Side-chain changes in a nanobody against a YceI-like protein

The surface this nanobody covers is a stretch of β-strands and adjoining loops, mixing hydrophobic and polar side chains, on a lipid/polyisoprenoid-binding YceI-like domain-containing protein from Flavobacteriaceae. All structures and binding outcomes here are computed, not measured.

Target: MKKLVLALCILCGVAAQSQTEENLTYVLDTERSLINWRGYYAFQFSDHKGTVNFKNGELRTAAGAIVGGSFVIDMNTISNRDYLEGNGPVEHLKDKDFFHVEKFPLAMLTIVSAEYFAEENRHKFIGLLTIKGISKQQEFWGVANGDKLELRTQFKIDRTRWGINYNNELKDHAIAEAIEFDVYLKFKAL

Starting nanobody: QVQLQESGGGLVQAGGSLRLSCAVSGIAVTDITVYWYRQAPGKQRELVAIITRDGGTYYADSAKGRFTISRDNTKNTVYLQMDNLKPEDTAVYYCNALSNTELYWGQGTQVTVSS

Numbering runs sequentially along each chain, with no antibody scheme. Every change is in the binder, and each mutant is built on and compared with the reference, the best design so far. Changes come in pairs, so an outcome belongs to both.

1. With V34→T in CDR1 and E102→D in CDR3, predicted binding is stronger. Binder position 34 gains a hydroxyl but has no steady target contact in either form, and the shorter acid at 102 only grazes target L106, as before. The contacts don't explain the gain. Both changes enter the reference.

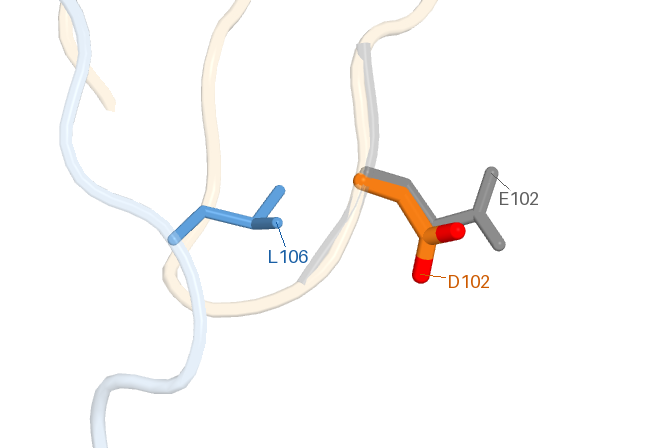
E102→D near target L106, with the old side chain gray, the new one orange and target residues blue. Throughout, dashed lines are the polar contacts of just the one model drawn; the text counts only contacts that most of the models share.

2. T33→S in CDR1 with N100→G in CDR3 is predicted to be strongly deleterious. In the reference, T33 brushes target S135, while N100 hydrogen-bonds to the backbone of target K103 and rests against F104. The mutant has no reliable pose. Glycine removes the side chain that made those contacts and may loosen CDR3.

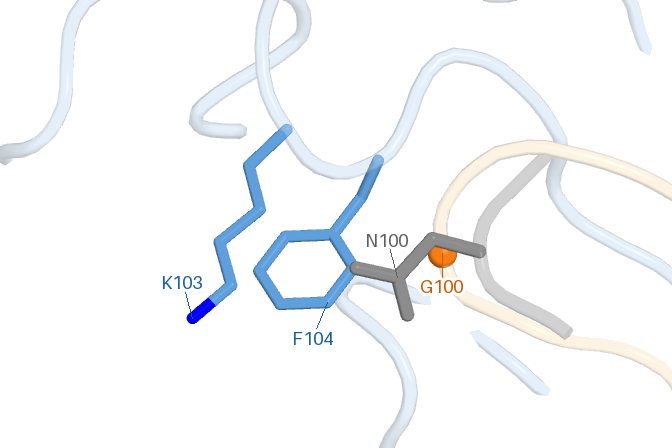
N100→G with target K103 and F104.

3. The mutant with T33→L and N100→L scores far below the reference. Binder L100 lies against target K103 and F104, but has no amide to make the hydrogen bond. Binder L33 only skims target L128, T130 and S135. Nearby, binder Y35 gains target M108 and binder L98 loses target T130, so the leucines may be shifting the fit.

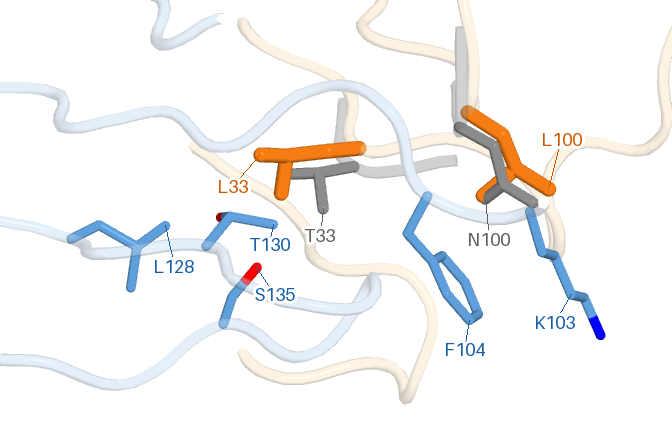
N100→L and T33→L with target K103, F104, L128, T130 and S135.

4. N100→V and T101→F, neighbours in CDR3, make the modelled interaction much weaker. The original pair meets the target loop from K103 to P105, with binder T101 against the proline. The mutant cannot be placed confidently; perhaps a branched residue followed by a large ring fits this loop poorly.

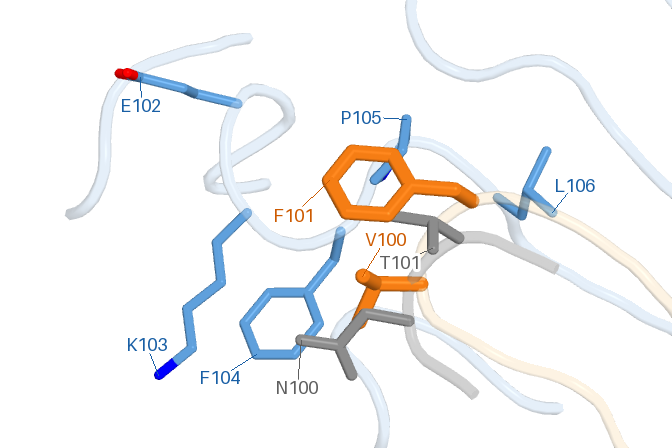
N100→V and T101→F with target residues E102 through L106.

5. T33→V with Y58→F in CDR2 is predicted to be beneficial. Binder V33 lightly touches target T130 as well as S135, and binder F58 keeps the tyrosine's contacts with target L128 and Q137. Each change removes a hydroxyl while preserving shape, which may suit the partly nonpolar surface around that leucine. Although framework Q44 loses its hydrogen bond to the target T61 backbone, this becomes the reference.

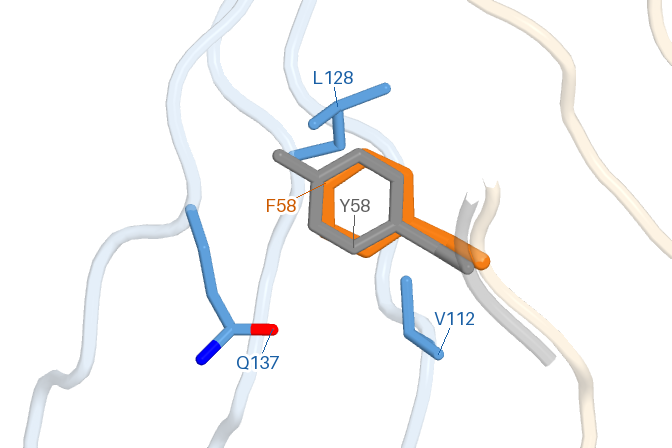
Y58→F with target V112, L128 and Q137.

6. For Y35→M in CDR1 and R53→E in CDR2, predicted binding is much weaker. The tyrosine ring sits against target T110, which the flexible methionine hardly reaches. Binder position 53 reverses charge and trades contact with target G133 for a hydrogen bond to S135. That bond apparently cannot make up for what the pair gives away.

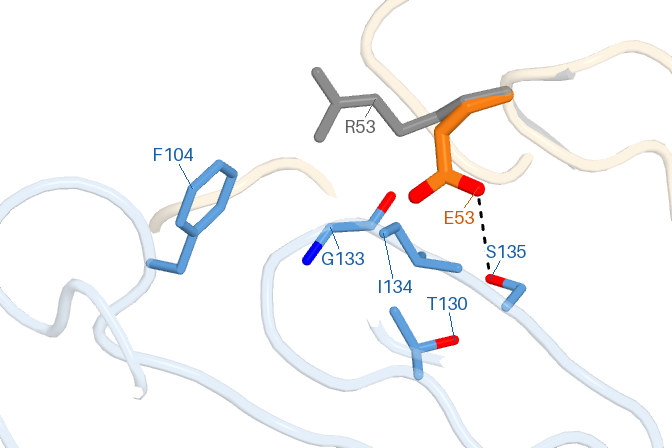
R53→E with target F104, T130, G133, I134 and S135.

7. T52→R and Y59→R, both in CDR2, are predicted to be highly damaging. Binder T52 nestles against target L128 and S135; arginine keeps the serine and bonds to its backbone, but leaves the leucine. Binder position 59 loses its faint contact with target V112, and binder F58 moves from target L128 and Q137 to V112. Two long, charged side chains may be awkward here.

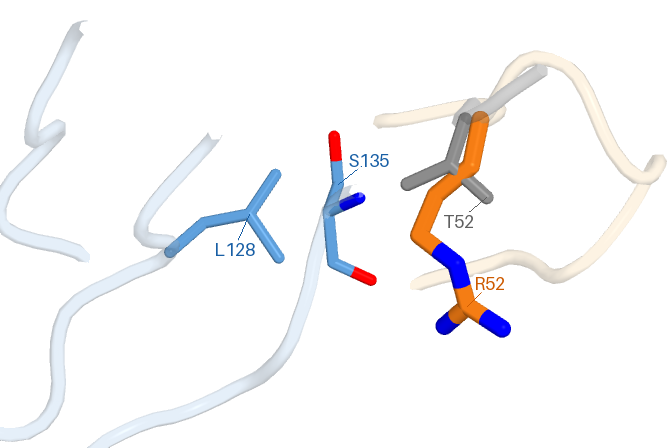
T52→R with target L128 and S135.

8. With I50→S and F58→V in CDR2, the modelled interaction gets far weaker. Binder V58 still reaches target L128 and Q137, but S50 only brushes L128 and S135. The pose shifts, and binder Y35, N100 and T101 lose their packing on target T110, F104 and P105, respectively. Shrinking two hydrophobic neighbours probably leaves too little to cover the leucine.

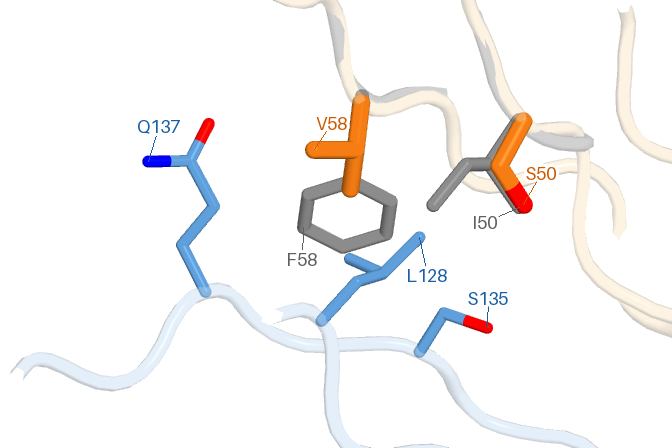
F58→V and I50→S with target L128, S135 and Q137, the old binder overlaid on the new pose.

9. The pair R53→A and Y59→R scores below the reference. Alanine retains only a trace of the arginine's contact with target G133, while binder R59 grazes target V112 as tyrosine did. The drop is smaller than in mutant 7, which shares Y59→R, suggesting that R53→A costs less than T52→R.

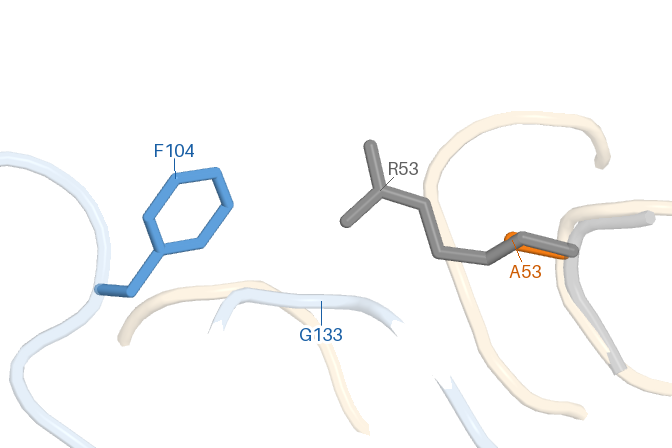
R53→A with target F104 and G133.

10. V33→H with Y59→V is predicted to be very deleterious. Histidine presses on target T130 and hydrogen-bonds to S135 and the G133 backbone, much more contact than valine made. However, binder position 59 loses touch with the target, and binder F58 again exchanges target L128 and Q137 for V112. The added bonds may come at the expense of the overall fit.

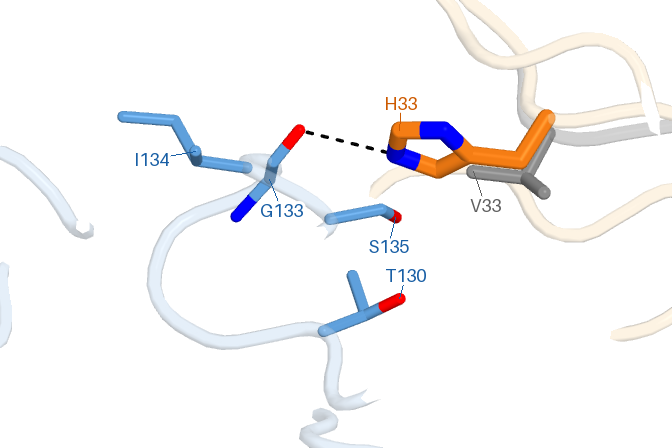
V33→H with target T130, G133, I134 and S135.

11. Predicted binding is far weaker with Y35→R and F58→N, and no trustworthy pose emerges. The rings being replaced lie on target T110 and on target L128 and Q137, respectively. A charged chain and a small amide are probably poor substitutes for those broad, largely nonpolar faces.

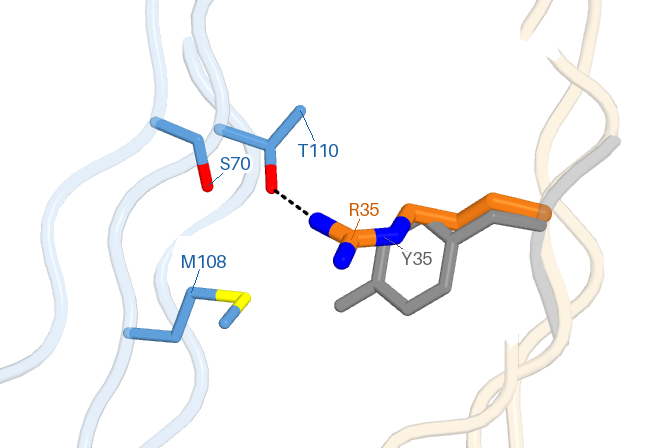
Y35→R with target S70, M108 and T110.

12. R53→Y together with F58→L scores well below the reference. Binder Y53 still rests on target G133, without the positive charge. Binder L58 keeps target L128 but loses Q137, so hydrophobicity alone may not replace the ring's reach. Framework Q44 regains its bond to target T61, as it does in several other poorly scoring mutants.

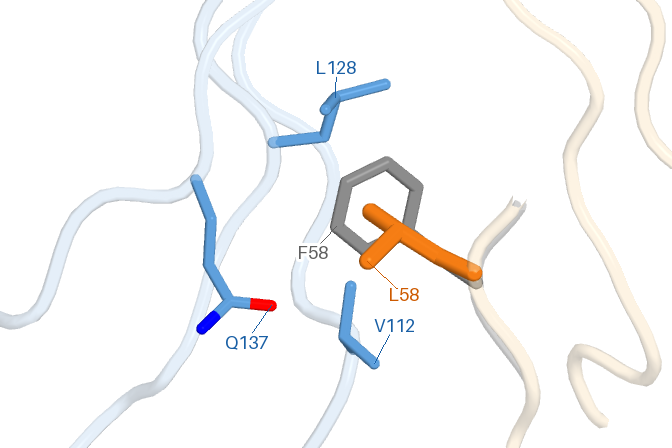
F58→L with target V112, L128 and Q137.

13. R53→N and N100→V are predicted to be severely damaging. Binder N53 replaces packing against target G133 with a hydrogen bond to its backbone. Binder V100 touches target F104, just as N100 does in this reference, where the earlier bond to target K103 is absent. These modest differences don't account for so large a loss.

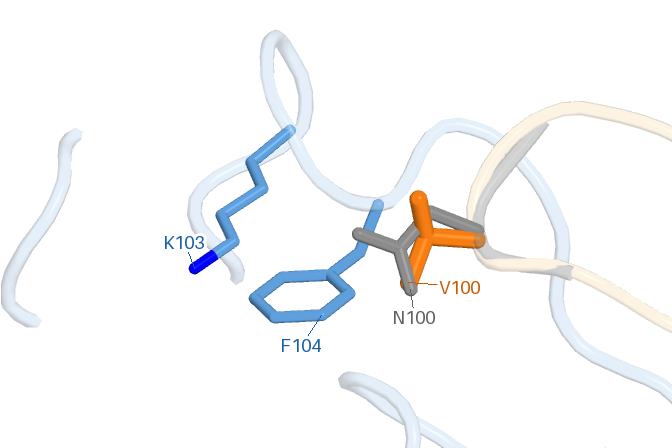
N100→V with target K103 and F104.

14. The modelled interaction gets much weaker with R53→Y and N100→S. Binder Y53 now contacts target F104 as well as G133, while the shorter S100 moves from F104 to P105. Binder Y35 loses target T110, binder F58 loses target Q137, and framework R45 loses its backbone hydrogen bond with target R60. The pair seems to unsettle the whole pose.

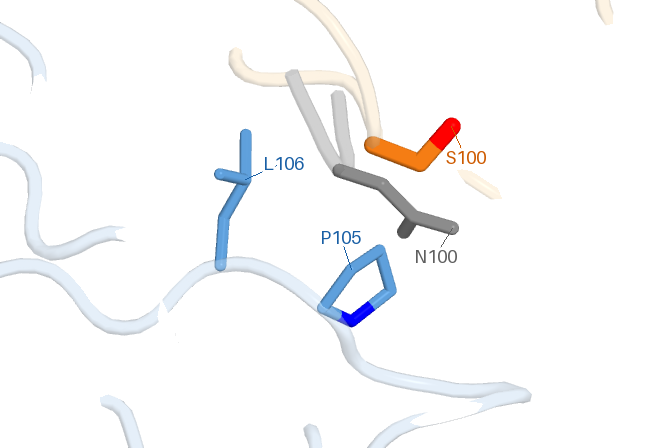
N100→S with target P105 and L106, the old binder overlaid on the new pose.

15. D102→P and L103→F in CDR3 score far below the reference. Binder D102 had only slight contact with target L106, but binder L103 sat against target M108. The mutant's placement is uncertain. Proline may distort the loop's backbone, or the ring may fit poorly beside the methionine.

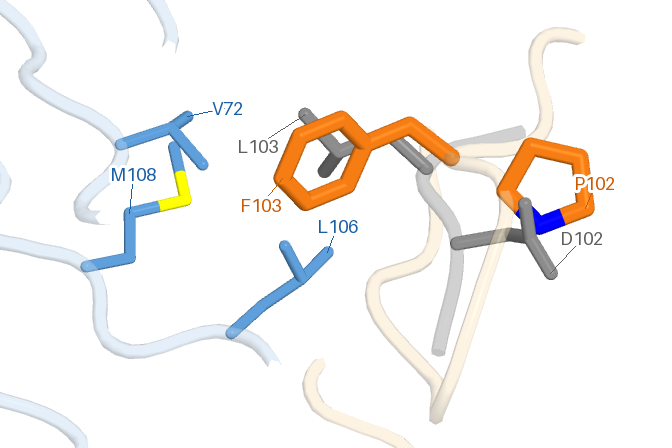
L103→F and D102→P with target V72, L106 and M108, the mutant overlaid on the reference pose.

16. Y35→F with N100→V is predicted to be deleterious. Binder F35 keeps target T110 and binder V100 keeps target F104, so packing offers no clear explanation, though both positions lose a polar group. The loss is milder than in mutant 13, which shares N100→V, hinting that Y35→F is less costly than R53→N.

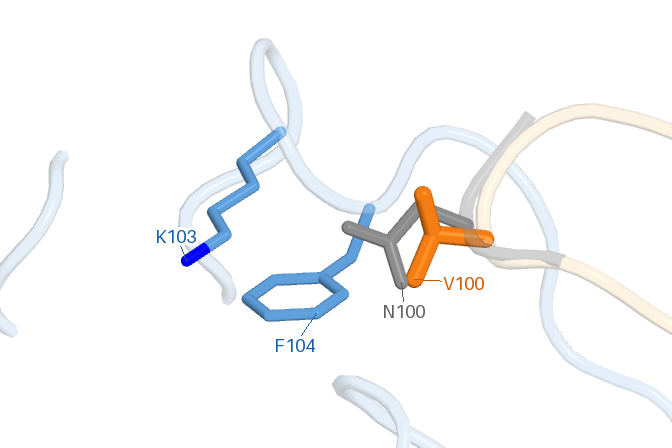
N100→V with target K103 and F104.

17. I50→L with L98→F in CDR3 is predicted to be neutral. Binder L50 remains on target L128, and F98 adds target L106 and A107 to the leucine's M108 and T130. Binder Y35 gains a hydrogen bond to target T110, while binder F58 leaves target L128 and Q137 for V112. Gains and losses may cancel, so that shift of F58 need not be damaging by itself. The reference stays.

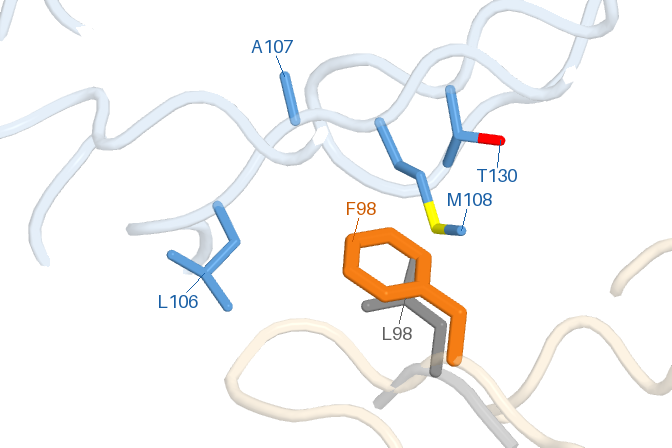
L98→F with target L106, A107, M108 and T130.

The best design is mutant 5, carrying T33→V, V34→T, Y58→F and E102→D. Its modelled interface is confident, and its predicted binding is much stronger than that of the starting nanobody.

Final nanobody: QVQLQESGGGLVQAGGSLRLSCAVSGIAVTDIVTYWYRQAPGKQRELVAIITRDGGTFYADSAKGRFTISRDNTKNTVYLQMDNLKPEDTAVYYCNALSNTDLYWGQGTQVTVSS

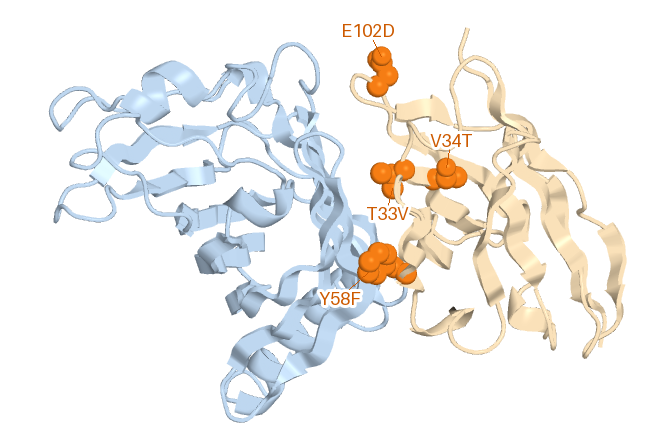
The final complex, with the target pale blue, the binder pale orange and side chains that differ from the start as orange spheres.

For this target, the predictions favor nonpolar cover on the strands: binder I50, T52 and F58 around target L128, binder L98 and L103 on target M108, binder Y35 on target T110, and framework L47 on target V112. They favor a compact valine at binder 33, a ring at 35 and 58, and hydrophobic bulk at 50 and 98, where leucine and phenylalanine are tolerated together.

At the target's loops, they favor keeping binder R53 against G133, and the small polar N100 and T101 against F104 and P105. Every mutant replacing binder R53, Y59 or N100 scores lower, though always with a second change present. The predictions argue against new charges at binder 35, 52 and 59, shrinking 50 and 58 together, and pairing proline with a ring at 102 and 103. Extra hydrogen bonds to target G133 or S135 never come with a predicted gain; both gains come from conservative changes that largely preserve shape.